# Editing a nanobody against a DUF2867 domain-containing protein

Target, from a Bacillota bacterium: MPKCEMWKEFIIDAERAWLRVFDSGKRSPFLSPDGAPLLRLPMRWQRRRCIYNYFRRWWGPTLAGNMLRNLPIFDRGGCLYVAAYDVPPISLNVSQVTLLEDNNERILLRAVLTGGYDEPLVINYVVKKHPLTKHYMIVARSDYEDFRYHGKRIEE

Starting nanobody (VHH): QVQLQESGGGLVQAGGSLRLSCAASGGTRSLRVMAWFRQAPGKAREFAAGINLRSGSTDYEDSVKGRFTISRDNAKNTMYLQMNSLKPEDTAVYYCAAKYYAYGGNFSYERGYNYWGKGTQVTVSS

Predicted complex (target, then binder):
């Protein structure tokens, strides 16, 4: 497989991971405090650590942690639920991936994402290879406005 | 990172009016709801008014209905709270808050808000 096709598949999967968890819940009789349906997460994601580990397939520790924190998860009766909120638009259509840099210290990718907003988004990714497992990890992503990846403020 | 800055607080006599502003800056494109909460001395912070930034739908706490009006100017990324017929009970620090998620017309769940301003003091004298 050409390197550009491999990176395109990697980015597609990485960018869809948050929504795959968000959309995975099943109907329950419970509501969030603001009245949204709570959808019970499947057994494989009944622990926050398991969701985090799923994101870690593509994302570094900081970004995977942000993604978990940004999911609207509620703990009720010992089970995890996701609230069926209306979320901001998400650009999930990956039309181009360009390898800008590939060296011993990092891989730099640029992708064009569409489908959430009228304008295409140009996203830069910094990717590193884990020295032991050899898997690739996105450790930085441009577009801090994306609600899935935005970090918590240092101040509460 | 979103930043919220309140202004327009101050001292006013009972029966008077004030207009609060909250300017939002930084990654604001995805924000869906903005709201005002208030905290009187020694009391828990409570919801006052909220607005859906896309639809314009509003929600008010019963104690301020008919006296307070929330509005928005999306071009300026600014939310306003017009407060009329002020009472001493309205004395509080007023906080601007914003969040990414919405459901229905209930904006009062405080823990659902992602970003908070530092607050502005409103004091209503007898």
């Amino acid at each position: 497989m050409p390197k550009c096709e491999m990176w395109k598949e990697f980015i597609i999967d990485a960018e869809r991971a948050w929504l795959r968890v968000f959309d995975s819940g099943k109907r329950s009789p419970f509501l969030s405090p603001d009245g949204a349906p709570l959808l019970r997460l499947p057994m494989r994601w009944q622990r926050r650590r398991c969701i985090y580990n799923y994101f870690r397939r593509w994302w570094g520790p900081t970004l995977a942690g942000n993604m978990l924190r940004n999911l609207p998860i509620f703990d009720r009766g010992g089970c995890l639920y996701v609230a069926a909120y209306d979320v901001p638009p998400i650009s999930l259509n990956v039309s181009q991936v360009t390898l800008l840099e590939d060296n011993n210290e990092r891989i730099l990718l640029r992708a064009v994402l569409t489908g959430g907003y009228d304008e295409p988004l140009v996203i830069n990714y910094v990717v590193k290879k884990h020295p032991l497992t050899k898997h690739y990890m996105i450790v930085a992503r441009s577009d801090y406005e994306d609600f899935r990846y935005h970090g918590k403020r240092i101040e509460e | 990172q979103v930043q919220l800055q309140e202004s327009g607080g101050g001292l006013v006599q009972a029966g008077g009016s004030l207009r609060l502003s909250c300017a939002a800056s930084g990654g604001t494109r995805s924000l869906r709801v903005m709201a005002w909460f208030r905290q009187a001395p020694g009391k828990a912070r409570e919801f006052a008014a909220g607005i859906n930034l896309r639809s314009g739908s509003t929600d008010y706490e019963d104690s301020v209905k008919g006296r307070f009006t929330i509005s928005r100017d999306n071009a300026k990324n600014t939310m306003y709270l017009q407060m009329n017929s002020l009472k001493p009970e309205d004395t509080a620090v007023y906080y601007c808050a914003a969040k990414y998620y919405a459901y229905g017309g209930n904006f009062s769940y405080e823990r659902g808000y992602n970003y908070w301003g530092k607050g502005t003091q409103v004091t209503v004298s007898s």

The site consisted mostly of target loops: P33–P37, the proline- and aromatic-containing stretch A84–P89, and Y144–G151, with N70, P72 and Y117 nearby. The starting nanobody met it through CDR1 and a tyrosine-rich CDR3. Numbering is sequential along each chain, without an antibody scheme.

Every structure here, and every call on whether an edit helped, hurt or left binding alone, came from computation rather than measurement. Each candidate was built on and compared with the current lead, initially the starting nanobody.

## Candidate 1: positions 102 and 103

Changing A to G at position 102 and Y to F at position 103 gave a predicted loss. In the nanobody's CDR3, A102 had formed a backbone-to-backbone hydrogen bond with target D86, while Y103 lay against target G35, A36, P37 and Y85. The variant could not be placed reliably. Glycine may have loosened the loop, but the two edits could not be separated.

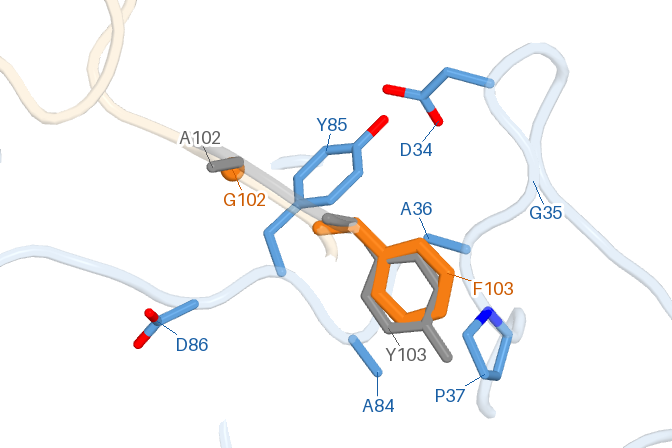
A to G at 102 and Y to F at 103 near target G35–P37, Y85 and D86, with old side chains gray, new ones orange and target residues blue. The close-ups each come from a single predicted structure, whose polar contacts are dashed; some don't hold up in repeat predictions, and the text doesn't count them.

## Candidate 2: position 30

With S to N at position 30, predicted binding was weaker. This CDR1 serine had rested against target P88, and the variant had no dependable binding position. The larger asparagine may not have fitted there.

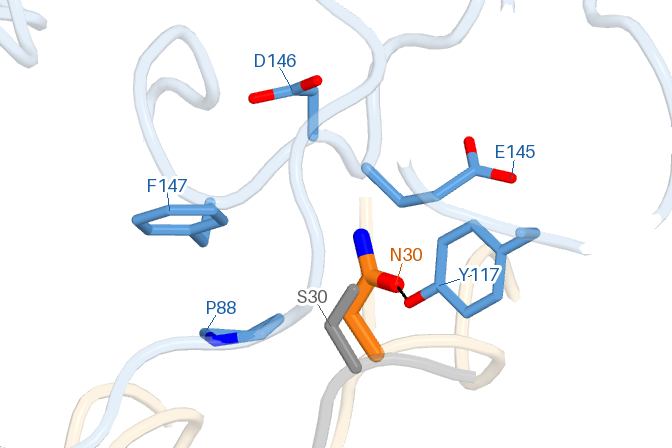
S to N at 30 near target P88, E145 and F147.

## Candidate 3: position 32

R to Y at position 32 raised predicted affinity. The CDR1 arginine had hydrogen-bonded to the backbone of target V87, whereas tyrosine packed along D86, V87 and P88. A flat ring plausibly suited this valine–proline surface better than a flexible, charged chain. Nanobody T28 and S30 also gained hydrogen bonds with target E145 and F147, respectively. This became the current lead.

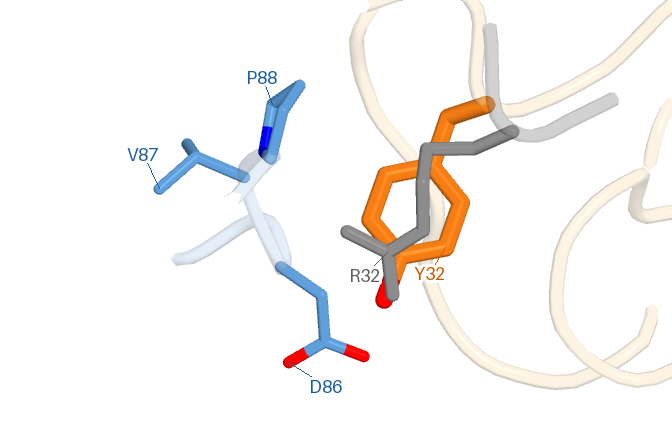
R to Y at 32 beside target D86, V87 and P88.

## Candidate 4: positions 99 and 101

Combining K to R at position 99 with Y to F at position 101 produced a large predicted gain. In CDR3, arginine kept the lysine's salt bridge to target D34. Phenylalanine gave up the tyrosine's hydrogen bond to the target N70 backbone, retained contact with P72, Y85, V87 and F147, and reached W18.

Such greasy surroundings may favor a ring without a hydroxyl, and arginine can engage a carboxylate more broadly than lysine. Neither edit was tried alone, so the credit was shared, and both were carried into the new lead.

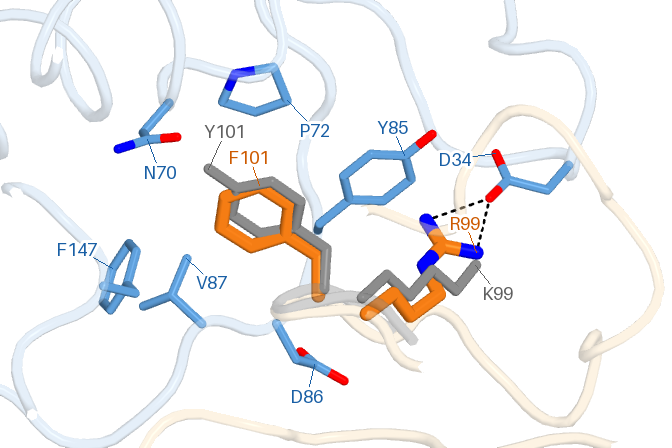
K to R at 99 and Y to F at 101 with target D34, N70, P72, Y85, V87 and F147.

## Candidate 5: position 115

Predicted affinity fell sharply with Y to D at position 115. In the current lead, this CDR3 tyrosine only grazed target H150 and G151. Aspartate made no lasting contact, and the nanobody sat differently on the target. So light a contact hardly explained the loss; the ring may have supported the nanobody's own loop.

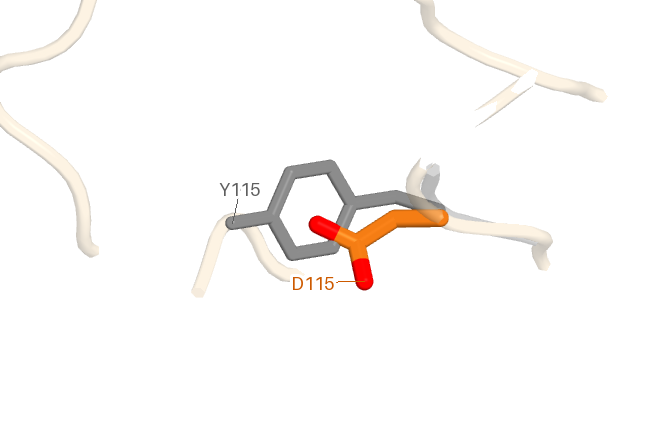
Y to D at 115, with the old binder overlaid on the new pose and no target residue close enough to draw.

## Candidate 6: position 106

N to D at position 106 weakened predicted binding. The CDR3 asparagine had leaned on target D34 and hydrogen-bonded to its backbone, but aspartate scarcely reached it. The likely problem was exchanging a hydrogen-bond donor for a negative charge beside another negative charge. A new hydrogen bond from nanobody Y115 to target H150 did not compensate.

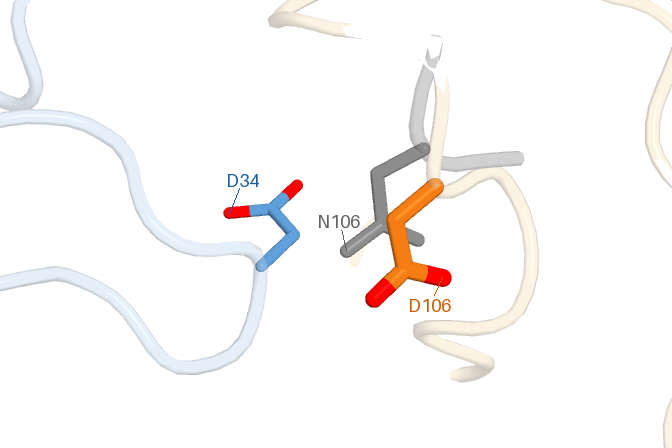
N to D at 106 beside target D34.

## Candidate 7: positions 103 and 114

A large predicted loss followed Y to S at position 103 together with N to G at position 114. Nanobody Y103 had covered target G35–P37 and Y85, while N114, also in CDR3, had no persistent target contact. No trustworthy complex emerged. Either lost packing or a more flexible loop could have been responsible.

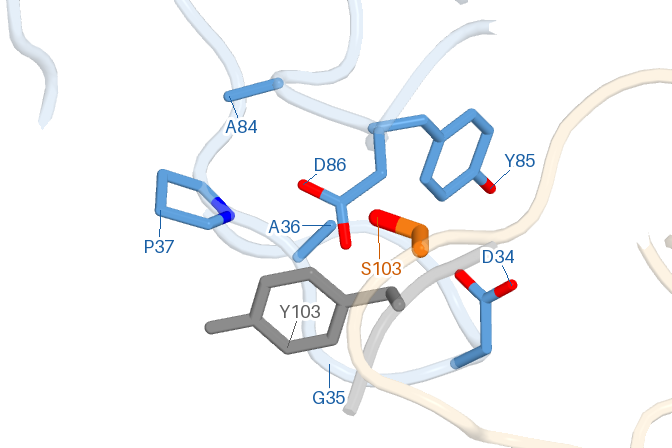
Y to S at 103, overlaid on the earlier pose, near target G35–P37 and Y85.

## Candidate 8: position 54

R to G at position 54 made predicted binding much weaker. This CDR2 arginine had packed against target P88 and P89, and glycine kept no stable contact. Arginine's long side chain probably served here as a packing surface for the proline rings.

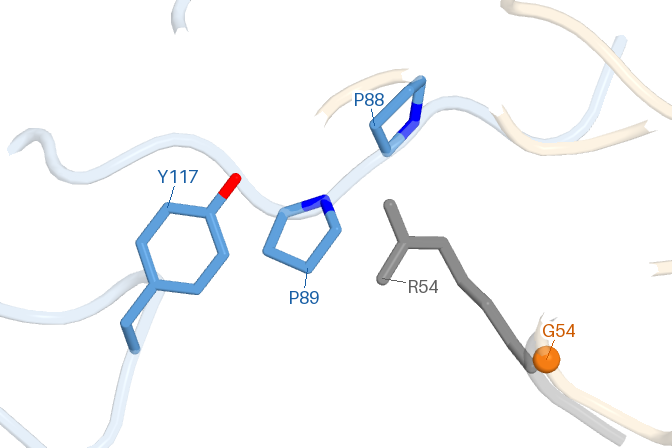
R to G at 54 near target P88, P89 and Y117.

## Candidate 9: position 29

With R to N at position 29, predicted affinity dropped steeply. In the current lead, this CDR1 arginine packed against target Y117 and E145, formed a salt bridge with E119, and hydrogen-bonded to E145 through its own backbone. The variant's placement was uncertain. Short, neutral asparagine presumably lacked the reach and charge for this acidic patch.

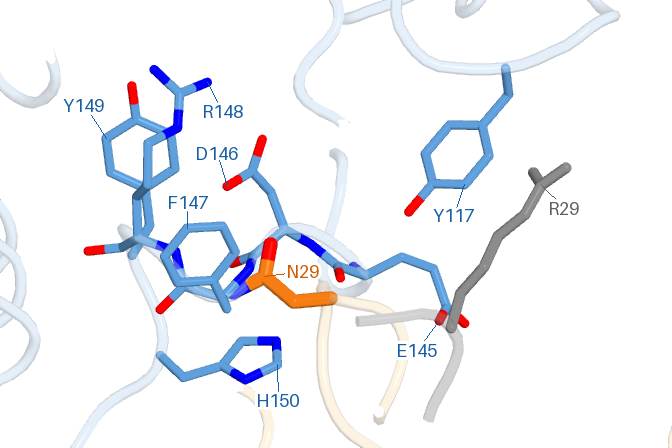
R to N at 29, overlaid on the earlier pose, near target Y117 and E145–H150.

## Candidate 10: position 103

Y to S at position 103, on its own, left predicted binding about the same. Serine lost the tyrosine's packing on target G35–P37 but still touched Y85, and it added contact with D34, including a hydrogen bond to that residue's backbone. This may have offset the missing ring, although nanobody R29 also lost its salt bridge to target E119. The current lead stayed.

The result pointed to N to G at position 114, alone or in combination, as the trouble in candidate 7.

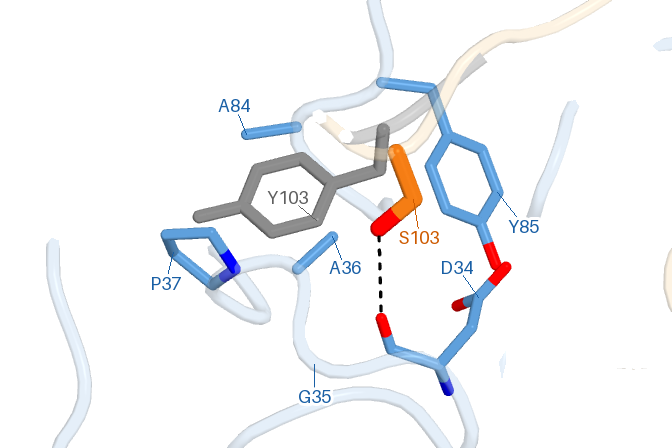
Y to S at 103 beside target D34–P37 and Y85.

## Candidate 11: positions 113 and 115

Pairing Y to L at position 113 with Y to M at position 115 caused a large predicted loss. Nanobody Y113 had no consistent target contact, and Y115 only brushed target H150 and G151, yet the variant could not be positioned with confidence. The contacts did not account for this, though a change in CDR3 shape might.

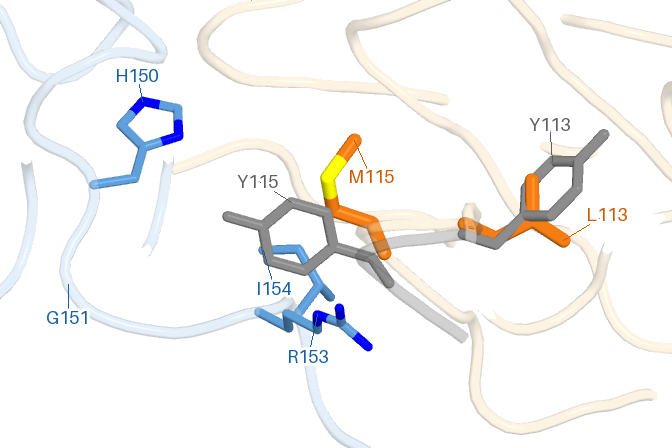
Y to L at 113 and Y to M at 115 near target H150, G151, R153 and I154.

## Candidate 12: position 29

R to S at position 29 left predicted binding far weaker. No reliable binding arrangement remained. Like asparagine, serine was probably too short to cover target Y117, and it had no charge to pair with E119.

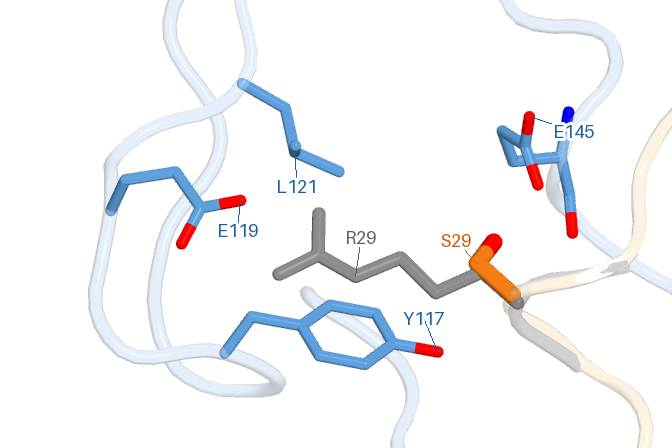
R to S at 29, overlaid on the earlier pose, near target Y117, E119, L121 and E145.

## Candidate 13: position 100

Predicted affinity fell a long way after Y to S at position 100. The CDR3 tyrosine had packed against target F147 and H150 and hydrogen-bonded to H150. Serine instead bonded to the target D86 backbone, with the nanobody in a different orientation. The ring apparently helped to seat the binder against the target's aromatic side chains.

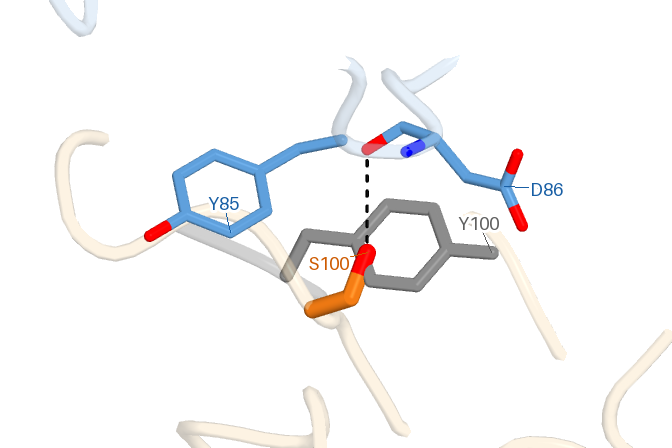
Y to S at 100 near target Y85 and D86, with the old binder overlaid on the new pose.

## Candidate 14: positions 29 and 30

R to Y at position 29 plus S to G at position 30 gave a large predicted loss. The edits removed the nanobody's R29 charge and its S30 side chain, which in the current lead touched target P88 and F147 and hydrogen-bonded to the E145 and F147 backbone. The modelled complex was unreliable, and neither edit could be singled out.

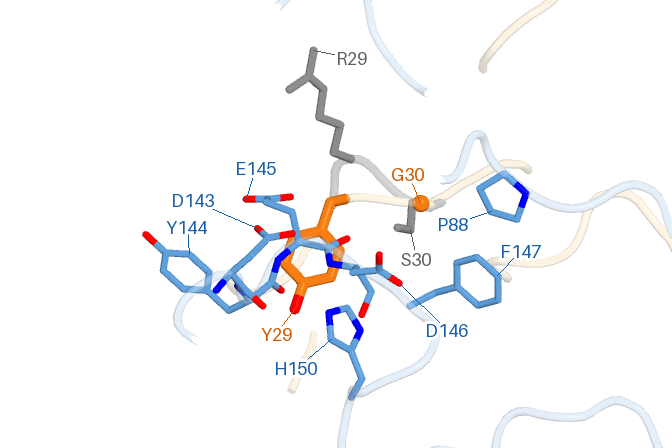
R to Y at 29 and S to G at 30, overlaid on the earlier pose, near target P88 and D143–F147.

## Candidate 15: positions 29 and 115

Predicted binding was much weaker with R to Y at position 29 and Y to D at position 115. The arginine had paired with target E119, the tyrosine had skimmed H150 and G151, and the variant had no convincing placement. Because the edit at 115 was already very costly alone, this said little about tyrosine at 29.

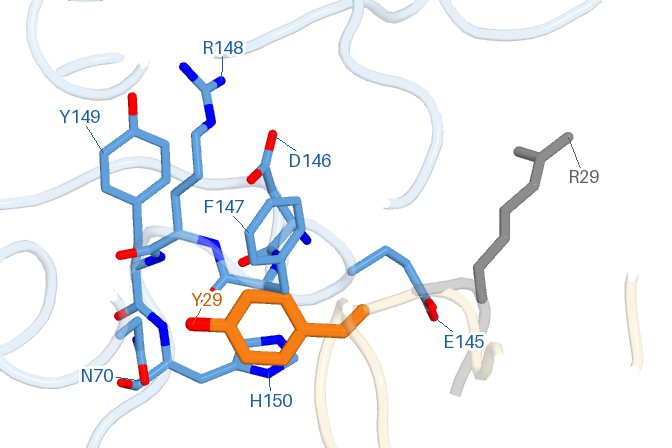
R to Y at 29, overlaid on the earlier pose, near target N70 and E145–H150.

## Candidate 16: positions 29 and 30

Together, R to S at position 29 and S to N at position 30 lowered predicted affinity greatly. Both original residues had gripped the target around E145, and the variant's position was again uncertain. Each edit had been unfavorable alone, the one at 30 on the starting design, and combining them brought no rescue.

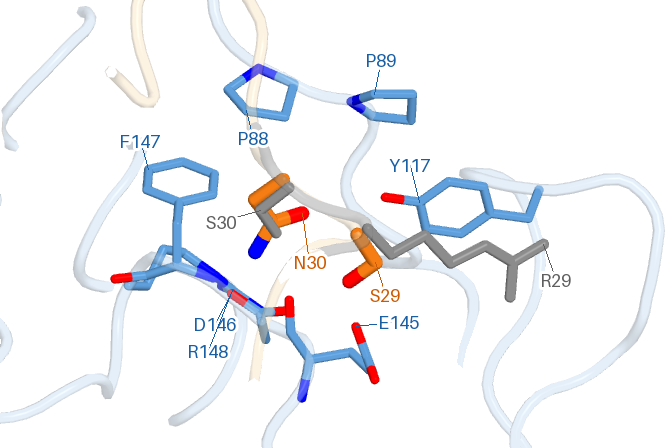
R to S at 29 and S to N at 30, overlaid on the earlier pose, near target P88, Y117 and E145–F147.

## The final design and what the target wants

Candidate 4 was the best overall, carrying R to Y at position 32, K to R at position 99 and Y to F at position 101. Its predicted binding was much stronger than the starting nanobody's, and its interface was modelled with confidence.

Final sequence: QVQLQESGGGLVQAGGSLRLSCAASGGTRSLYVMAWFRQAPGKAREFAAGINLRSGSTDYEDSVKGRFTISRDNAKNTMYLQMNSLKPEDTAVYYCAARYFAYGGNFSYERGYNYWGKGTQVTVSS

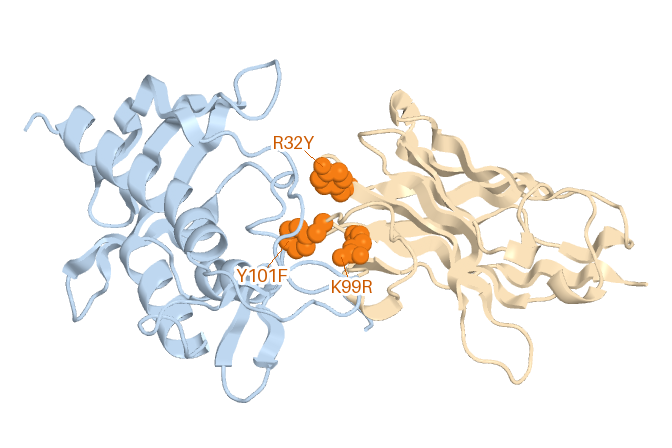
The final complex, with the target pale blue, the binder pale orange and side chains that differ from the start as orange spheres.

The predictions favored binder rings on the target's aromatic and proline-rich surface: Y32 along D86–P88, Y100 against F147 and H150, and F101 among W18, P72, Y85, V87 and F147. Long R54 covered target P88 and P89. At the acidic patches, they favored binder R29 near E119 and E145, and R99 with neutral N106 at D34, although R99 and F101 were only assessed together. Small S30 and the backbone of A102 supplied hydrogen bonds to the target's main chain, while position 103 tolerated either tyrosine or serine.

The predictions argued against short side chains at binder positions 29, 54 and 100, asparagine at 30, and a negative charge facing target D34. They also favored leaving binder Y113, N114 and Y115 alone: despite little direct contact, every candidate that altered this stretch had much weaker predicted binding.